# Reworking a minibinder helix against a Pleurocapsales protein

A loop tyrosine stood out at one end of the target site, where four of the starting binder's side chains met its ring. The target was a putative nucleic-acid-binding protein from Pleurocapsales, and the binder was a 63-residue miniprotein that engaged it through its second helix, where every swap fell. All structures and binding changes here were computed predictions, not laboratory observations.

Target sequence: MIGLDTNVVVRYLTRDDETQWQKAVDLINQSESCFLCNVVLCEIFWVLKGKPYRYSQTEIMETLELMLQSPKFDFENRSIAYQAIAATKQGKADFADYLIGTVNHHHGATHTVTFDRKLKNVKRFTVLD

Starting binder: SKEEIKKQLRILFERNSIELAKLEEIEKRLKSTGGSEREIRNVRMHITIFRQAVDYLDKKLKQ

A model of the two together, with the target as the first chain:
Amino acid sequence: MIGLDTNVVVRYLTRDDETQWQKAVDLINQSESCFLCNVVLCEIFWVLKGKPYRYSQTEIMETLELMLQSPKFDFENRSIAYQAIAATKQGKADFADYLIGTVNHHHGATHTVTFDRKLKNVKRFTVLD
Amino acid sequence: SKEEIKKQLRILFERNSIELAKLEEIEKRLKSTGGSEREIRNVRMHITIFRQAVDYLDKKLKQ
């Protein structure tokens, strides 16, 4: 099992550099499995949402779901990632916010405190006004 | 059992191959009807993921 950095995954997904895309595909095919940590998942979201890619939140969440379903990728916790994806689809905040809340709850936090008003009325978040 | 595991792998291979074929047809249609660059790129991301899964399952079935 090898770990993948965000840049490798972005080349693999976007194919915006044909040479580096082919290298990423070959590496993943040759490896038994590839590990993506939670930080990488958050960075994929930010990179794909931002310039020059400008993917929608829905498109990014669908892509992450497909990666979670693939036997080639491994993760810190699939259940946590799926829950964060589901929350992101239903909300207006960034994936990282929902991932933080889901991880905190998994470790026994009753709620997550935030200043981000986009998380007002989101279950298990409390906005500190 | 080995035979049950191979049966499950074959089912997954066939299912993923069907999805890949659907995505490849969608890509062809978008290119021929002037689909947006963004729509084409999104389908290509999914094709990459499914192609890799199909290739993996094919290798497992041949072992």

Each round was compared with the reference, the best design up to that point.

## Round 1: I49N

Should I49N be adopted, the prediction ran, the target would be held far more weakly. Binder I49 had nestled against target L13 and L66, and the variant could not be placed reliably. A polar amide probably suited those leucines poorly.

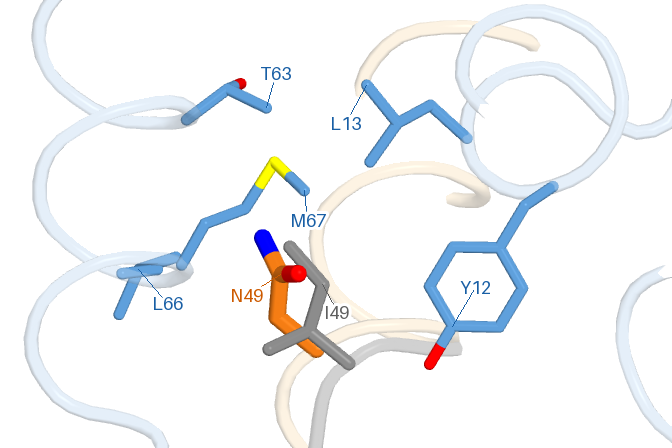
I49N near target L13 and L66, with the old side chain gray, the new one orange and target residues blue. Each close-up shows one of several predicted models, with close polar atoms joined by dashes; only those that persist from model to model count as bonds in the text.

## Round 2: N42Q

The N42Q variant brought no predicted gain or loss. Binder N42 had rested on target Y55 and E59. The longer glutamine left Y55, kept E59 and hydrogen-bonded to T63 and the E59 backbone, apparently an even trade. N42 stayed.

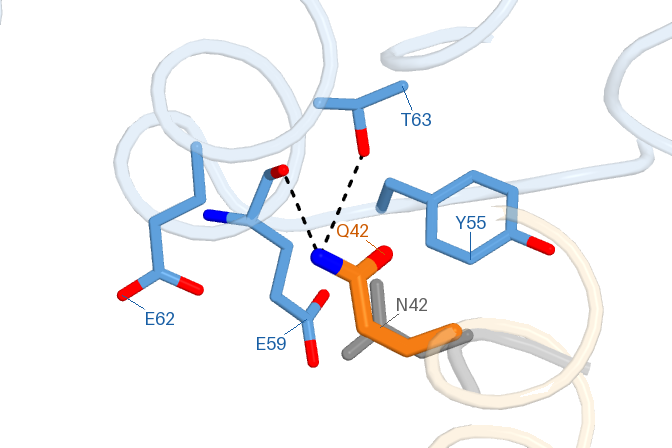
N42Q with target Y55, E59 and T63.

## Round 3: T48V/K60S

T48V/K60S appeared detrimental to modelled binding. Binder T48 had lain against target Y12 and W21, while binder K60 formed a salt bridge with target E32. The swaps removed a hydroxyl and a charge, but with no dependable complex and neither tested alone, the loss could not be assigned.

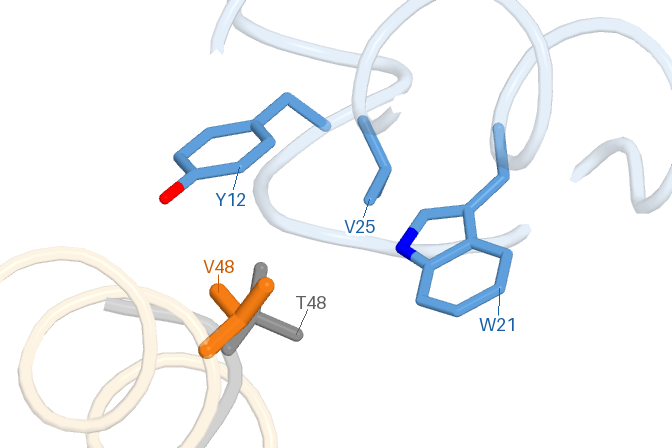
T48V beside target Y12, W21 and V25.

## Round 4: Q52K

Scored the Q52K variant; the computed verdict was strongly detrimental. Binder Q52 had touched target I28 and K72, and the variant had no convincing bound arrangement. A long, positive side chain may have been crowded there, or repelled by K72.

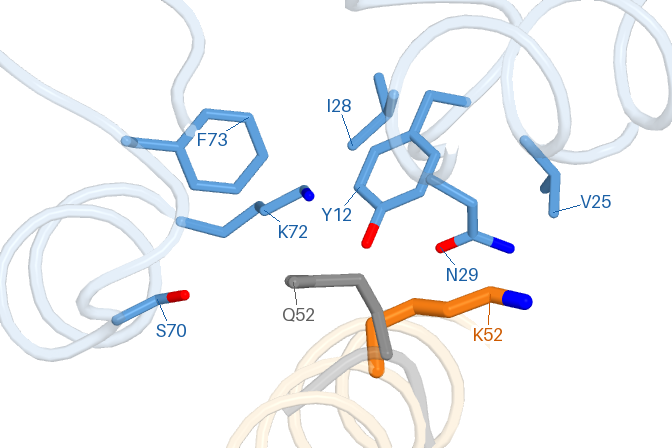
Q52K among target I28, N29 and K72.

## Round 5: R41S/L57Y

Following R41S/L57Y, the binder was predicted to bind much more tightly, and it became the reference. Binder R41 had leaned on target Y55 and hydrogen-bonded to it and the Y53 backbone; serine kept only the bond to Y55. Binder L57 had lacked a lasting partner, whereas tyrosine reached target P71.

Binder A53 also met P71, and binder Q52 left target K72, gaining N29 and the V25 backbone. Aromatic rings pack well on proline, a plausible source of the gain, though neither swap was isolated.

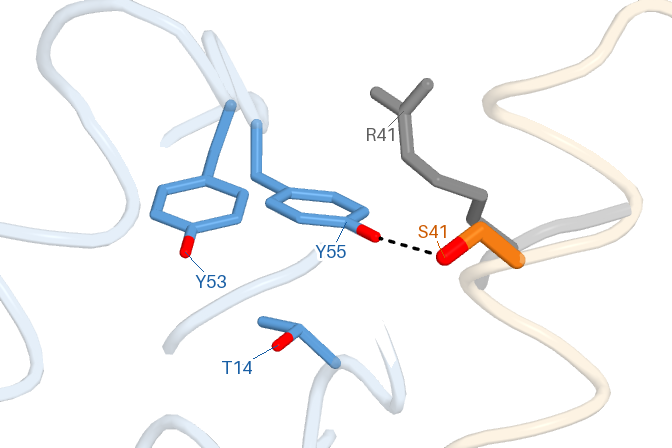
R41S with target T14, Y53 and Y55.

## Round 6: M45Q

Were M45Q adopted, a weaker hold on the target would be expected. Binder M45 had packed against target L13 and Y55. Glutamine kept L13 and hydrogen-bonded to Y55 and T63, but those bonds probably did not repay the cost of stripping water from an amide. M45 stayed.

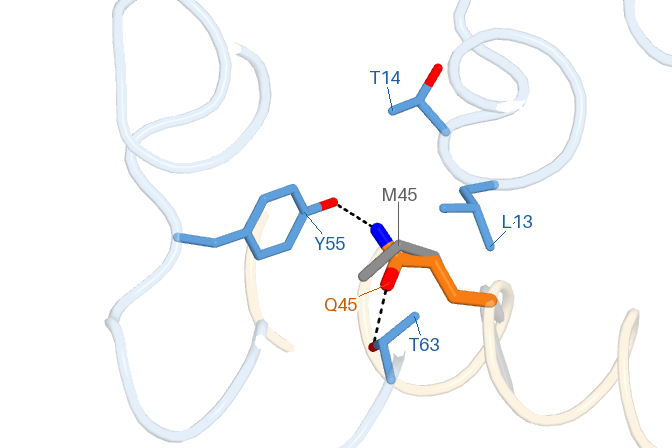
M45Q near target L13, Y55 and T63.

## Round 7: R44W

The R44W variant came out about level in predicted binding and was not kept. Binder R44 had sat near the like-charged target R15. Tryptophan packed against that arginine instead, but binder T48 lost its packing on target W21, perhaps cancelling the benefit.

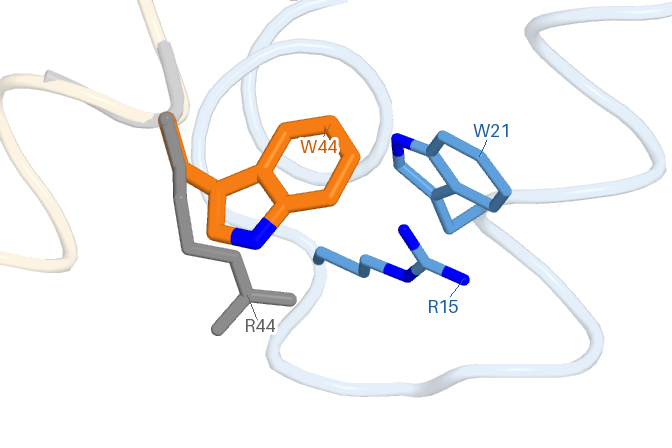
R44W beside target R15 and W21.

## Round 8: Q52G

Q52G appeared beneficial to computed binding and joined the reference. Binder Q52 had contacted target Y12, I28 and N29, with hydrogen bonds to Y12, N29 and the V25 backbone. Glycine only grazed this patch.

However, the backbone of binder T48 gained a hydrogen bond to target Y12, and binder K59 gained one to the target N29 backbone. Removing the side chain may have let the helix seat better, even though binder I49 lost Y12 and binder R51 approached the positive target R15.

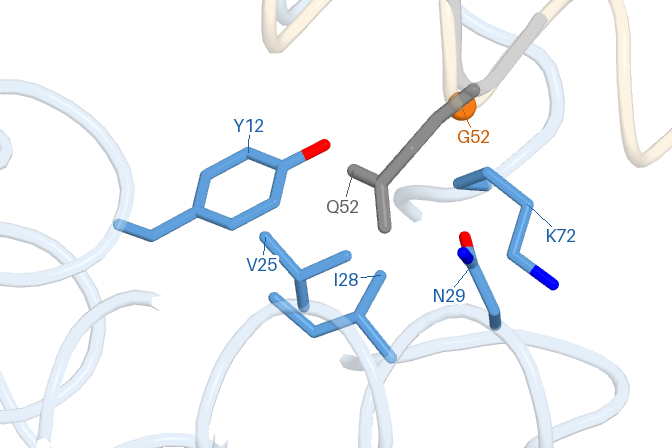
Q52G with target Y12, V25, I28 and N29.

## Round 9: G52E/D55N

Scored G52E/D55N; the predicted effect was detrimental. Binder E52 restored packing on target Y12 and N29, while binder position 55 just brushed N29 either way. This fitted the idea that position 52 had little room for a long side chain, although the swaps were not separated.

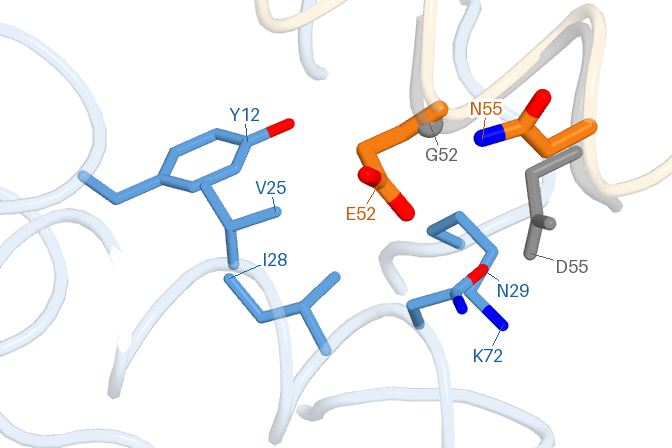
G52E/D55N near target Y12 and N29.

## Round 10: M45N/F50W/A53E

After M45N/F50W/A53E, the binder was expected to bind far less tightly. Binder M45 had covered target L13 and Y55, binder F50 target L66, and binder A53 target P71. No trustworthy complex emerged, so added polarity, bulk or charge at these nonpolar contacts could each have been responsible.

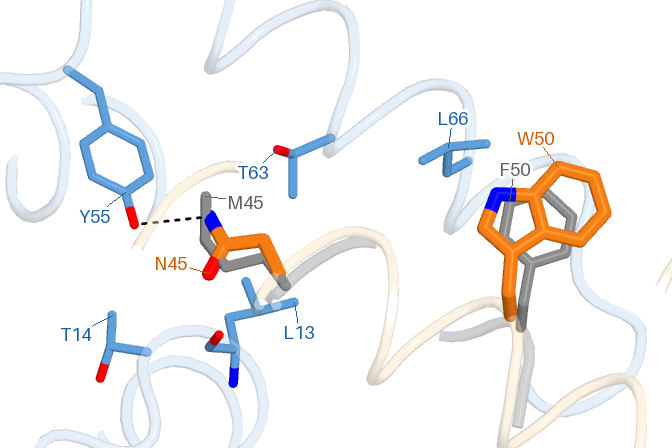
M45N/F50W with target L13, Y55 and L66.

## Round 11: I49M/F50S/Y57K

Should I49M/F50S/Y57K be adopted, the modelled grip would be far weaker. Binder I49 had fitted against target L13, L66 and M67, with binder F50 on L66 and binder Y57 on target P71. The variant's placement was uncertain; losing two rings and a branched side chain probably undermined the hydrophobic face.

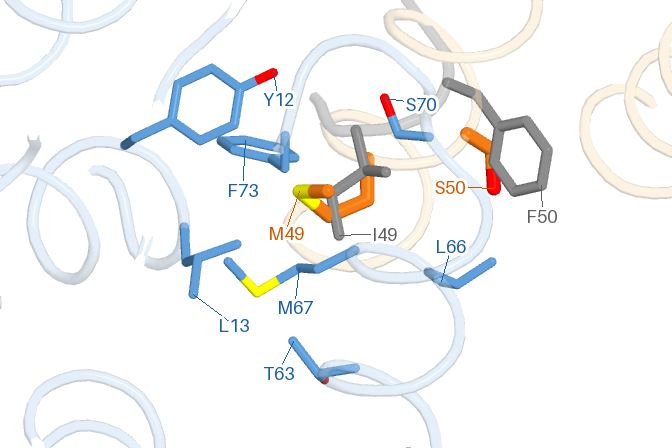
I49M/F50S near target L13, L66 and M67.

## Round 12: R38K

The R38K variant was a predicted draw, so R38 stayed. Both binder side chains lay on target Y55. Lysine gave up the salt bridge to target E59 for hydrogen bonds to the target backbone at Y53 and R54, which seemed to compensate.

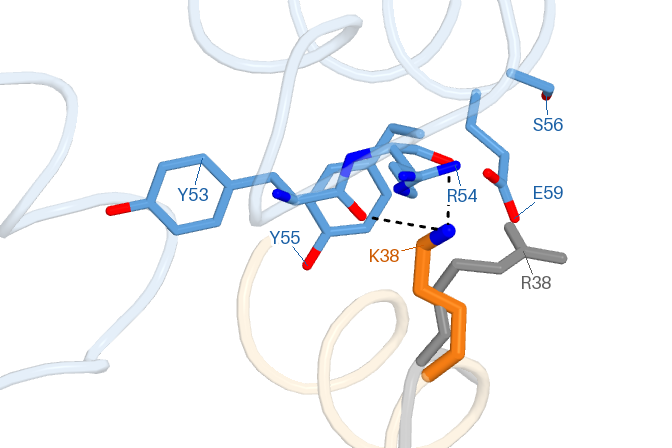
R38K with target Y53, R54, Y55 and E59.

## Round 13: R38W/D55W

R38W/D55W appeared severely detrimental to predicted binding. Binder R38 had engaged target Y55 and E59, while binder D55 hardly reached target N29. Tryptophan could not supply the salt bridge, and either ring may have been too bulky, but no reliable structure settled the matter.

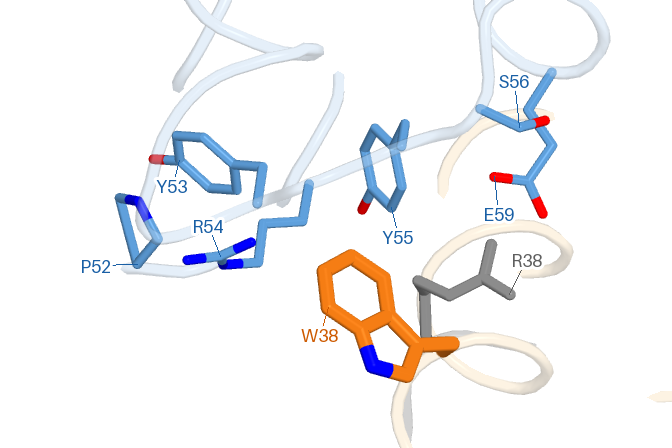
R38W beside target R54, Y55 and E59.

## Round 14: T48S/F50L/A53G

Scored T48S/F50L/A53G; the computed verdict was detrimental. Binder S48 added a hydrogen bond to the target Y12 backbone but lost threonine's bond to target W21. Binder L50 no longer held target L66, and binder G53 only skimmed target P71. The smaller side chains probably surrendered more than was recovered when binder M45 gained target T14.

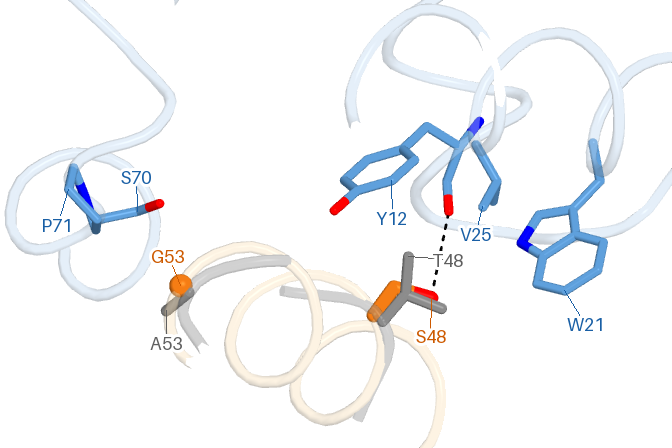
T48S/A53G with target Y12, W21 and P71.

## Round 15: K59E

Following K59E, the binder was predicted to bind about as tightly as the reference, which stood. Binder K59's hydrogen bond to the target N29 backbone disappeared, but so did the like-charge approach of binder R51 to target R15. These changes were perhaps minor, or offset each other.

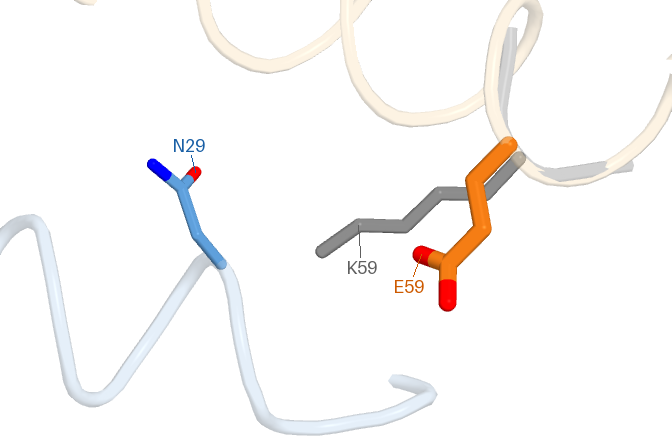
K59E beside target N29.

## Round 16: S41K/N42F/F50Y

With S41K/N42F/F50Y, the target was predicted to be held more tightly, and all three swaps were carried forward. Binder K41 lost serine's hydrogen bond to target Y55 and made only glancing contact. Binder N42 had touched only target E59, whereas phenylalanine also reached Y55. Binder Y50 stayed on target L66, and binder H46 gained packing on target T63. The new ring against Y55 was a plausible contributor, but was never tested alone.

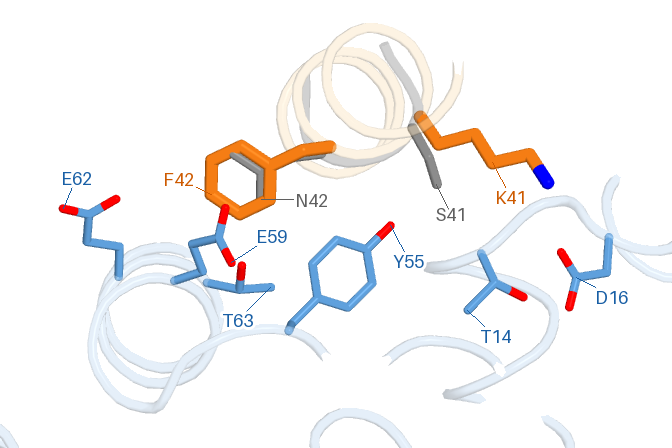
S41K/N42F near target D16, Y55 and E59.

## The resulting design

The best design came from round 16 and far surpassed the start in predicted binding. Its net swaps were R41K/N42F/F50Y/Q52G/L57Y, and its interface was modelled with confidence.

Final binder: SKEEIKKQLRILFERNSIELAKLEEIEKRLKSTGGSEREIKFVRMHITIYRGAVDYYDKKLKQ

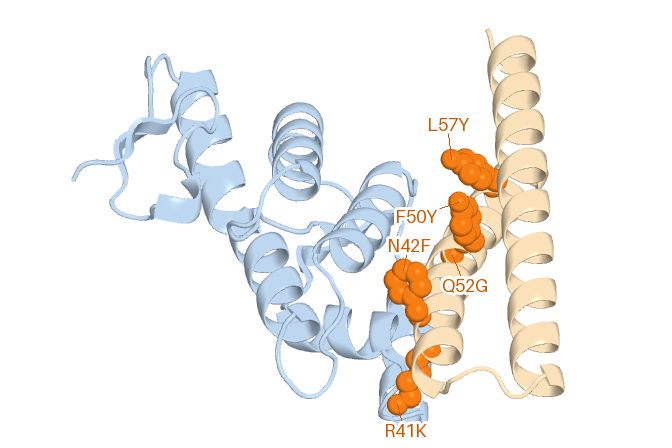
The whole final complex, with the target pale blue, the binder pale orange and side chains that differ from the start as orange spheres.

## What this target wanted

The predictions favored a hydrophobic centre: binder I49 on target L13, L66 and M67, and binder M45 on target L13, Y55 and T63. Around it, the better designs placed aromatic rings, with binder F42 on target Y55, binder F50 or Y50 on target L66, and binder Y57 on target P71, although that evidence came from combined swaps. Glycine did best of the residues tried at binder position 52.

Binder position 38 accepted either arginine or lysine near target Y55. The best design also kept binder T48 on target Y12 and W21, binder A53 on target P71, and binder K60 paired with target E32. Binder H46 and Y56 contributed contacts but were never varied, and the swaps at binder positions 44 and 59 changed little.

The predictions argued most directly against polar amides at binder positions 45 and 49 and lysine at 52. With less certainty, they disfavored glutamate at 52 or 53, tryptophan at 38, 50 or 55, and trimming the side chains around the hydrophobic centre.